# Nanobody variants against a bacterial aspartyl protease

The target is a bacterial aspartyl protease: MGMTYIQLKVANPKLARKSVSQRFLVDSGAIYTVAPNSILKRLGIKPHSKRVFTLANGETAERQVGDALFAYRGQMAASPVVFGEKNDSNLLGTVTLESMGFILDPLQRELKTLPMNLVAFR

The starting nanobody is: ELQLVESGGGLVQAGGSLTVSCAASGRLSSYNALGWSRQAPGKERELVAVIQFNGNTYYADTVKGRFTISRDNAKNTLYLQMNSLKPEDTAMYYCAAADVDDDVKLYWGQGTQVTVSG

Backbone model:
């Protein structure tokens, strides 16, 4: 089974004094992160646009999109977030993953940061 | 508590450029993310730009390609370079810093006014 789940903190980049911890499936096939509508509303995150997505079965769906802060293991990034509907999975997409500077380790099924010596090798 | 002070706002003609700055009482390099938001009269605050500790940037669609966020760790200062300014860019611009401790914490400055005429 090649599924990887992680717990991230989600916060409102405009108002945050609090965050909500939310479990996500790490999905290298998903571009955008999908979070439950209820937690985004609780955080005061408002949609700014709508986008059409192609679902796994080839059908299309329209979803609202907003901005969120995501935090994990001392890494933090702002990225778009899709307001998930009742039957949507909570997905961590590649935009958020890459913005936080993580690499999925398929052997250990976890996210890893780049080693500090690689960042400083110049 | 971290204190943030914005400066460099002012009146500028449409099509012009302006840089706003943010000075901090604490070391900005120790924060997970730094950013700018703005609020026009009668509107909700909106995110403008974010820069992470690793240098990755995020821009709102409304400013992408026109605004540049940067930081100078030696001067302990965050910048927002605003080019091709439009009247709809008129707003109070706020500097922010974020860290993760027990929770996600945001620190805000008092803002600097940018007014774009024409």
């Amino acid at each position: 089974m090649g599924m990887t789940y992680i717990q991230l903190k989600v916060a409102n980049p405009k108002l945050a004094r609090k965050s909500v911890s939310q479990r996500f499936l790490v999905d290298s096939g998903a571009i955008y992160t999908v979070a439950p509508n209820s937690i985004l509303k609780r955080l005061g995150i408002k949609p700014h646009s709508k986008r059409v997505f192609t679902l796994a079965n080839g059908e299309t769906a329209e979803r609202q999109v907003g901005d969120a802060l995501f935090a994990y293991r001392g890494q933090m990034a702002a990225s778009p977030v899709v307001f998930g509907e009742k039957n949507d999975s909570n997905l961590l997409g590649t935009v958020t993953l890459e913005s936080m500077g993580f690499i999925l380790d398929p052997l250990q099924r976890e996210l890893k940061t780049l080693p500090m010596n690689l960042v400083a090798f110049r | 508590e971290l204190q943030l002070v914005e400066s460099g706002g002012g009146l500028v003609q449409a099509g012009g450029s302006l840089t706003v700055s943010c000075a901090a009482s604490g070391r900005l390099s120790s924060y997970n993310a730094l950013g700018w938001s703005r609020q026009a009269p009668g509107k909700e605050r909106e995110l403008v730009a974010v820069i992470q500790f690793n240098g990755n940037t995020y821009y709102a669609d409304t400013v992408k390609g026109r605004f540049t966020i940067s930081r100078d760790n030696a001067k302990n200062t965050l910048y927002l370079q605003m080019n091709s300014l439009k009247p709809e860019d008129t707003a109070m611009y706020y500097c922010a810093a974020a860290d993760v401790d027990d929770d996600v914490k945001l620190y805000w400055g008092q803002g600097t006014q940018v007014t774009v005429s024409g």

Every structure and outcome here is a computed prediction, and none has been tested in the lab.

## Y58H/L106I

Y58H/L106I scores below the parent sequence, meaning the best design so far, which here is the starting nanobody. In the binder's CDR2 loop, Tyr58 hydrogen-bonds to the target's Asp67 and rests against Ala78, Ser79 and Pro80, while Leu106 in CDR3 touches target Ala16. Histidine offers a smaller, more polar ring, and isoleucine branches closer to the backbone. The mutant cannot be placed reliably on the target, and either change could be responsible. Both are dropped.

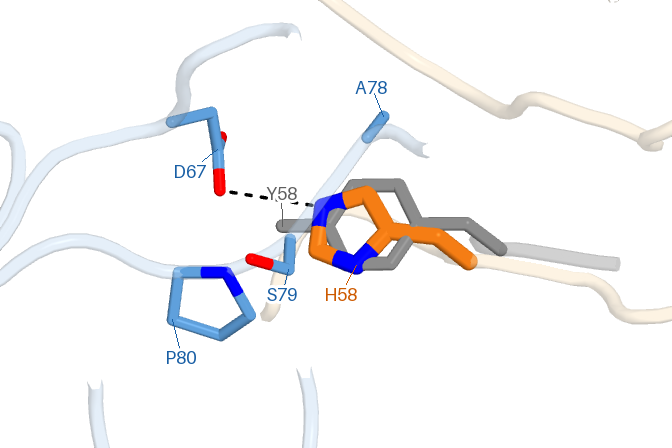
Y58H, with the old side chain in gray, the new one in orange, and target residues Asp67, Ala78, Ser79 and Pro80 in blue. The close-ups each come from a single predicted structure, whose polar contacts are dashed; the description keeps to bonds found in a majority of the models.

## N56D/Y58F

The predicted effect of N56D/Y58F is negative. The binder's Asn56 hydrogen-bonds to the backbone of target Glu98 and Ser99, and aspartate would put a negative charge there while giving up the amide's ability to donate. Phenylalanine keeps the ring of Tyr58 but lacks the hydroxyl for bonding to target Asp67. Either loss is plausible, though no dependable bound structure emerges to tell them apart.

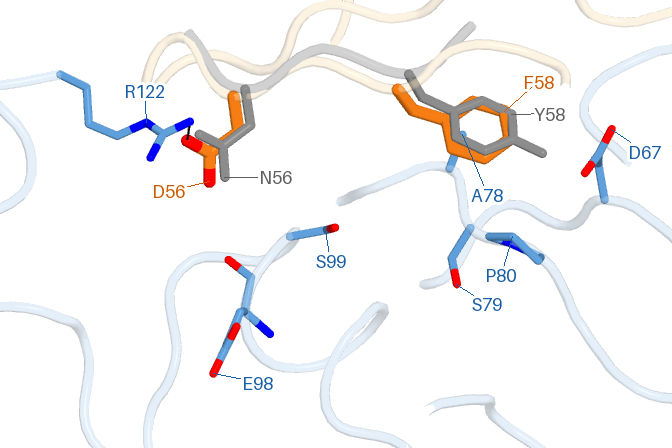
Y58F and N56D near target Asp67, Pro80, Glu98 and Ser99.

## N32D/Q52N

With N32D/Q52N, the nanobody scores below the parent sequence. Asn32 in CDR1 bonds to the backbone of target Gly74 and leans on Met76. The binder's Gln52 lies against target Met76 and Ala77 and bonds to the Ser99 backbone. One change adds charge beside a hydrophobic side chain, and the other shortens an amide by a carbon. The mutant's placement is uncertain, and the pair does not reveal what each does alone.

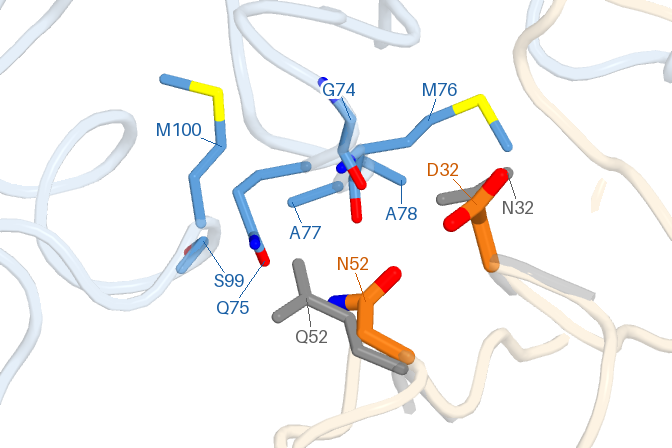
Q52N and N32D beside target Gly74, Met76, Ala77 and Ser99.

## Q52Y/D103G

Q52Y/D103G has a negative predicted effect. Tyrosine puts a bulky ring where the binder's Gln52 fits among target Met76, Ala77 and Ser99. Glycine removes the side chain of CDR3's Asp103, which hydrogen-bonds to target Ser19, and makes the loop more flexible. Crowding or a looser loop could explain the result, but the model gives no trustworthy complex to inspect.

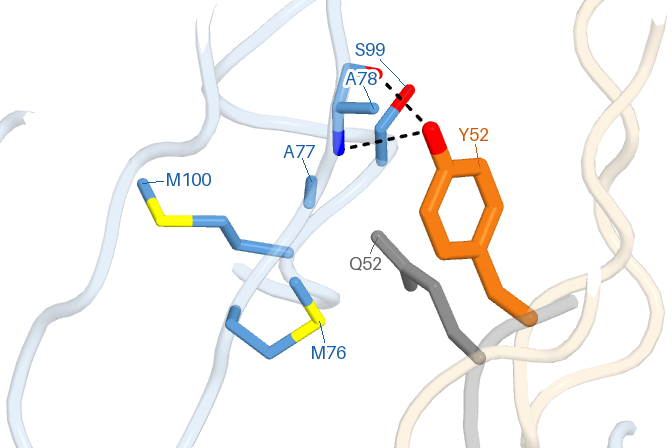
Q52Y with target Met76, Ala77, Ala78, Ser99 and Met100.

## V104L/L106D

The V104L/L106D mutant scores below the parent sequence. The binder's Val104 sits in a mostly nonpolar patch formed by target Ala11, Ser19 and Met76. Leucine is also hydrophobic, but it is longer and branches farther out. Aspartate at binder position 106 brings a charge to what was a greasy contact with target Ala16. Shape or charge may be at fault, and the new contacts remain unresolved.

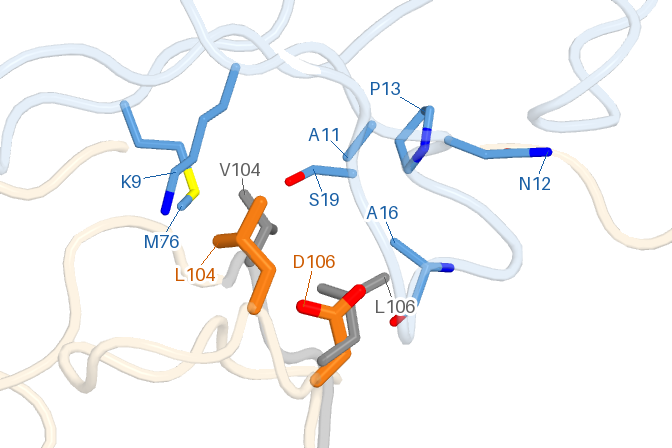
V104L and L106D laid onto the parent's pose, near target Ala11, Ala16, Ser19 and Met76.

## Q52N/V104A

For Q52N/V104A, the predicted effect is negative. Both binder side chains shrink: position 52 keeps its amide, while position 104 loses the methyl groups it presents to target Ala11, Ser19 and Met76. An underfilled patch is a reasonable guess, although the changes are not separated and the binding mode is unclear.

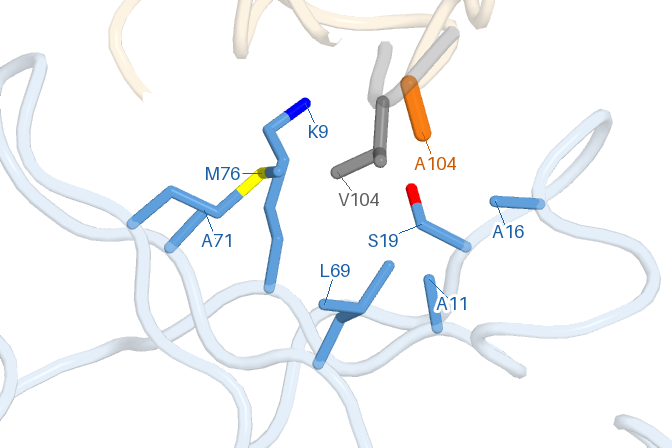
V104A among target Ala11, Ser19, Ala71 and Met76.

## Y58N

On its own, Y58N scores below the parent sequence. Asparagine can form hydrogen bonds, but it is probably too short to reach target Asp67 while covering Ala78, Ser79 and Pro80 as the binder's tyrosine does. The model finds no convincing arrangement for this mutant. Because the change comes alone, it gives direct evidence that Tyr58 matters to the prediction.

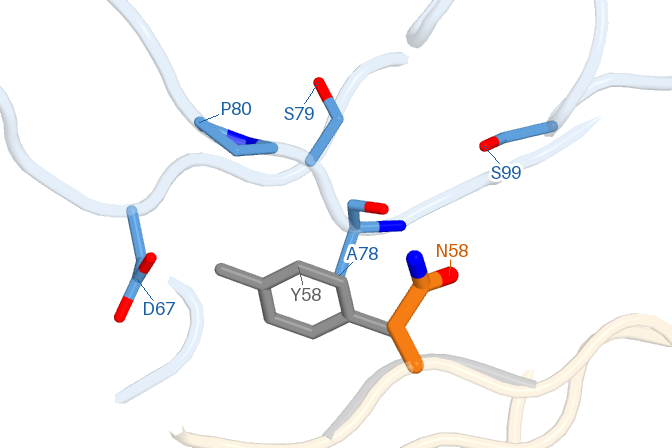
Y58N overlaid on the parent's pose, with target Asp67, Ala78, Ser79 and Pro80.

## F53W

The single change F53W is negative in its predicted effect. Phe53 in CDR2 rests against target Gln75, and tryptophan enlarges its ring system. The site may not accommodate the extra bulk, though without a reliable complex that remains an inference.

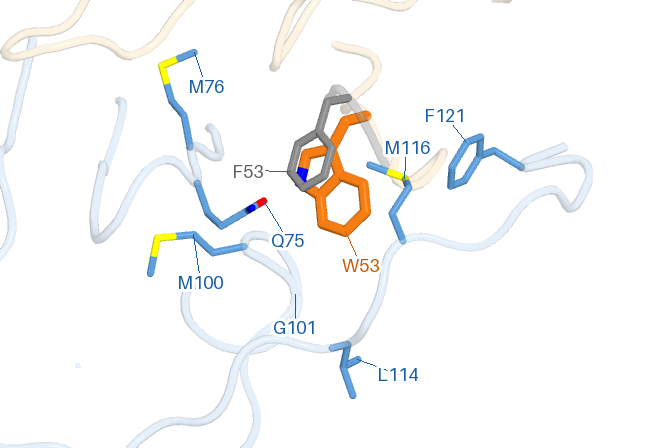
F53W with target Gln75, Met76, Met100 and Met116.

## A33S

A33S scores below the parent sequence. Ala33 in CDR1 only grazes target Met76, and the serine mutant has no well-defined position on the target. A hydroxyl might be unwelcome beside methionine or might disturb the binder's own loop, but so faint a contact does not explain the outcome.

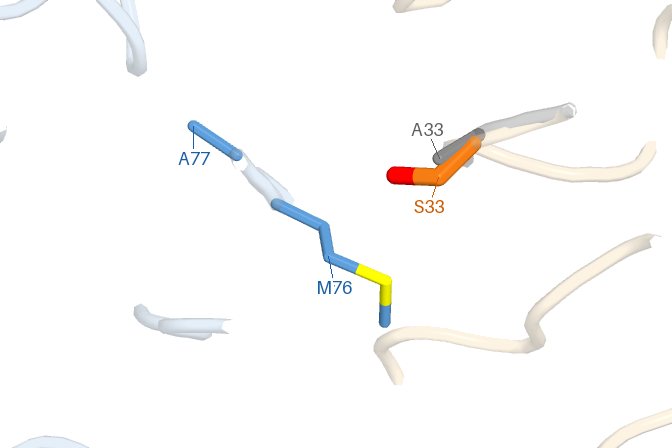
A33S placed on the parent's pose, beside target Met76 and Ala77.

## N32D/V104A

Combined as N32D/V104A, two earlier changes give a negative predicted effect. The binder's Asn32 and Val104 both touch target Met76, so this mutant would add charge near that methionine while removing some of its hydrophobic cover. The resulting complex is too uncertain to confirm either idea.

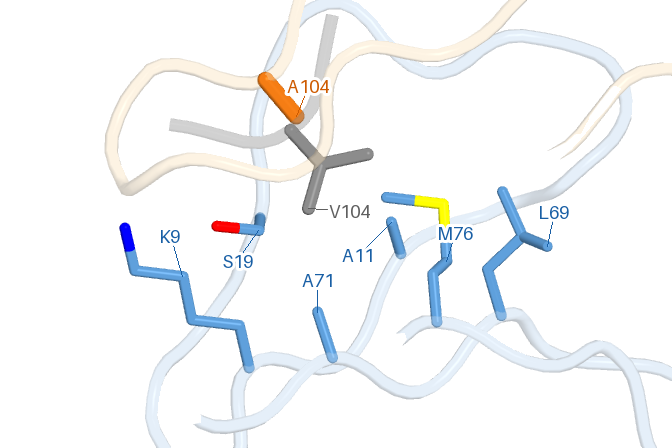
V104A on the parent's pose, with target Ala11, Ser19, Leu69 and Met76.

## Y58K/V104A

Y58K/V104A scores below the parent sequence, which is still the starting nanobody. Lysine could in principle pair with target Asp67, but a flexible chain is an unlikely substitute for tyrosine's flat ring. Alanine again trims the binder where it meets target Ala11 and Met76. No credible pose supports a new salt bridge, and both changes may contribute.

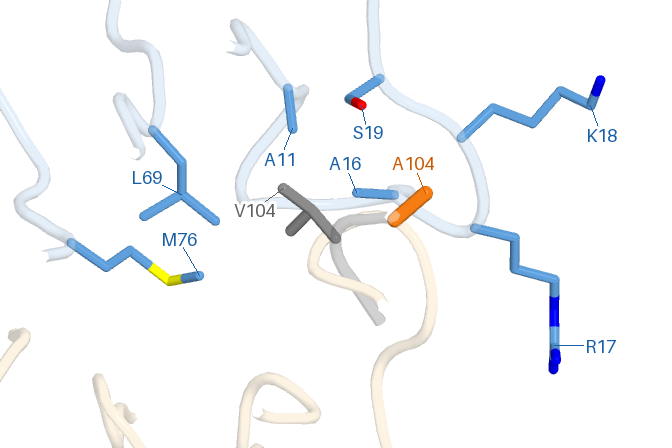
V104A superimposed on the parent's pose, near target Ala11, Ala16, Ser19 and Met76.

## D99T

D99T scores far above the parent sequence. The direct contacts say little about why, since aspartate and threonine alike only brush target Met76 from this CDR3 position. Elsewhere, the binder's Asn54 gains a contact with target Met116.

One possibility is that a carboxylate is costly here, because charged groups resist losing their surrounding water near a nonpolar surface. A neutral residue might also help CDR3 take a suitable shape. D99T is carried forward.

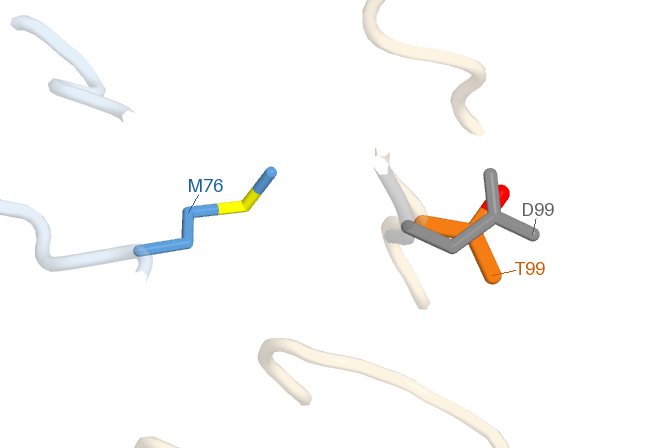
D99T next to target Met76.

## Q52N/V104I

Added on top of D99T, Q52N/V104I has a positive predicted effect. In this parent sequence, Gln52 simply rests on target Ala77, whereas Asn52 hydrogen-bonds to the backbone of target Met76 and Ser99. The binder's Ile104 keeps valine's contacts with target Ala11, Ser19 and Met76 and extends to Ala71.

Neighbors adjust too. Binder Asn54 bonds to target Gln75 and the Met100 backbone, binder Val100 picks up target Ala71, and binder Asp103 loses touch with target Lys18.

Isoleucine keeps valine's branching and adds a carbon, which plausibly fills the patch better. The earlier setbacks with Q52N may reflect its partner changes or the presence of Asp99. Neither change can claim the gain alone, and both are kept.

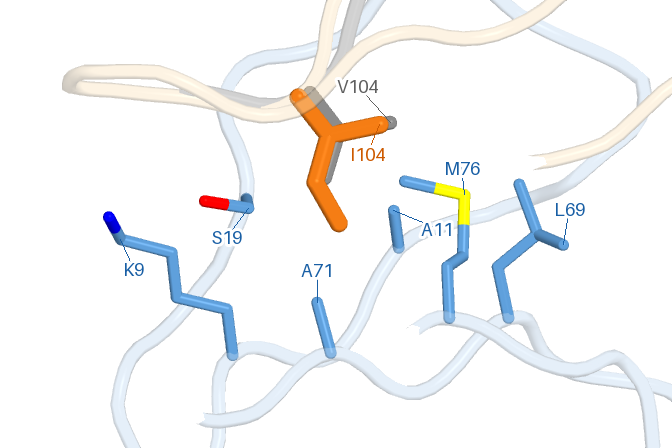
V104I among target Ala11, Ser19, Ala71 and Met76.

## F53S/T99M

The F53S/T99M mutant scores above the updated parent sequence. By now the binder's Phe53 has no lasting contact with the target, and serine only skims target Gln75. Met99, like threonine before it, makes a glancing contact with target Met76. Farther away, the binder's framework Arg45 settles against target Lys14, while its Asn54 loses the bond to target Gln75.

Replacing an idle aromatic ring with a small polar group may help, and position 99 stays uncharged, but these contacts offer no clear explanation. Both changes join the parent sequence.

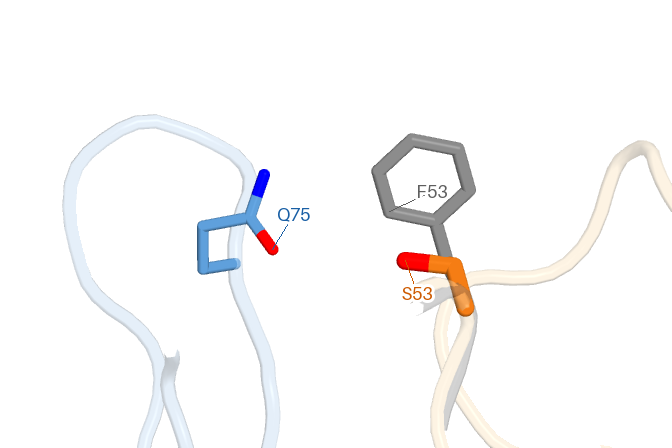
F53S beside target Gln75.

## I104A

The predicted effect of I104A is strongly negative. The binder's Ile104 spans target Ala11, Ser19, Ala71 and Met76, a surface that alanine's lone methyl group is unlikely to cover. With this change alone, the model no longer settles on a bound arrangement. That suggests the position is a hydrophobic anchor, in keeping with the earlier mutants containing V104A. Isoleucine stays.

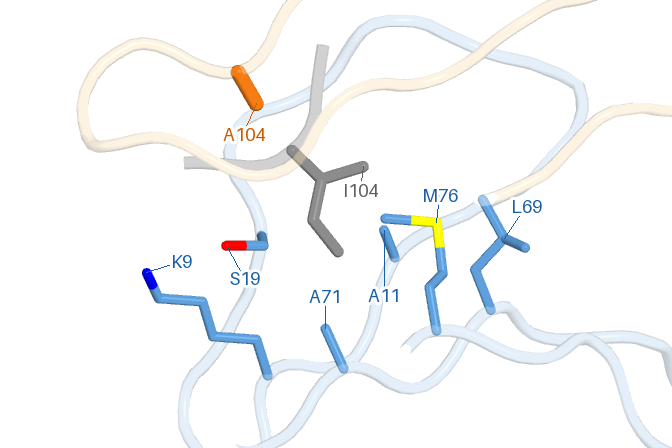
I104A laid onto the parent's pose, facing target Ala11, Ser19, Ala71 and Met76.

## N56S/I104A

N56S/I104A scores far below the parent sequence. The binder's Asn56 touches target Ser99 and bonds to the backbone of Glu98 and Ser99, which the shorter serine may struggle to reach. The complex is again uncertain. Since I104A causes a large drop by itself, this mutant says little about N56S, and neither change is kept.

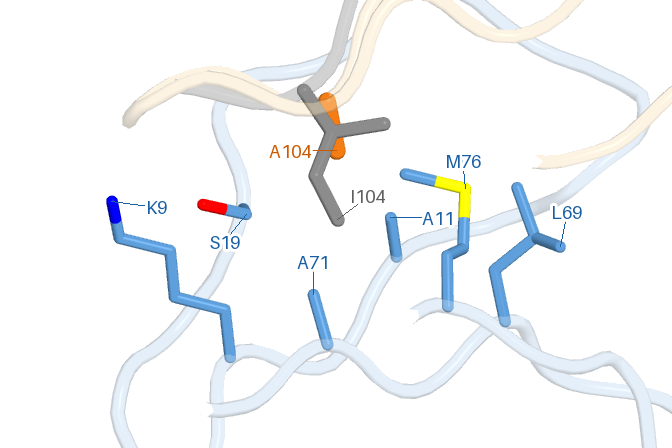
I104A from the double mutant, set on the parent's pose with target Ala11, Ser19, Ala71 and Met76.

## The best design and what the target favors

The best design carries Q52N/F53S/D99M/V104I relative to the starting nanobody. It scores far above the start, and its interface is predicted with confidence.

Its sequence is: ELQLVESGGGLVQAGGSLTVSCAASGRLSSYNALGWSRQAPGKERELVAVINSNGNTYYADTVKGRFTISRDNAKNTLYLQMNSLKPEDTAMYYCAAAMVDDDIKLYWGQGTQVTVSG

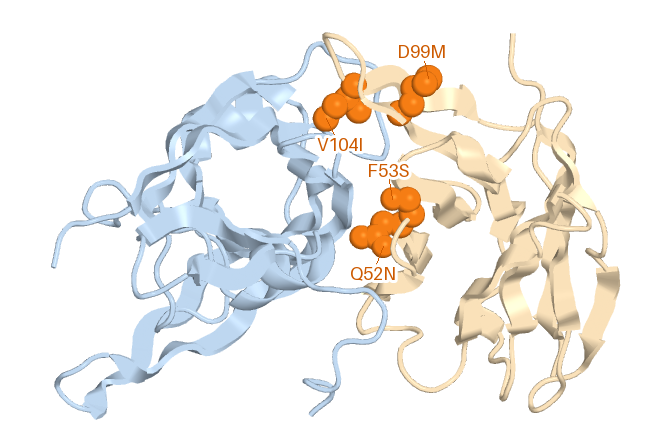
The whole final complex, with the target in pale blue, the binder in pale orange and the side chains that differ from the start as orange spheres.

The predictions favor a binder that surrounds target Met76 and nearby Ala11 and Ala71 with mostly nonpolar side chains. The binder's Ala33, Ala98, Val100 and Ile104 do this, helped by Asn32, and the strongest evidence is for a branched hydrophobic residue at 104. At binder position 99, uncharged threonine or methionine is favored over aspartate despite little direct contact.

In CDR2, the predictions favor Tyr58, whose ring and hydroxyl suit target Asp67 and the strand from Ala78 to Pro80. Asparagines at binder positions 52, 54 and 56 supply neutral hydrogen-bonding groups for the target backbone at Met76 and from Glu98 to Met100, while position 53 can be small. The framework adds modelled contacts that no mutant tests: its Glu44 and Asp61 form salt bridges with target Lys46 and Arg51, and its Trp108 covers target Lys14 to Ala16.

The binder changes to avoid, on single-change evidence, are alanine at 104, asparagine at 58, tryptophan at 53, serine at 33 and a return to aspartate at 99. New aspartates at 32, 56 and 106 appear only in double mutants that score below their parent, so the predictions argue against them more tentatively.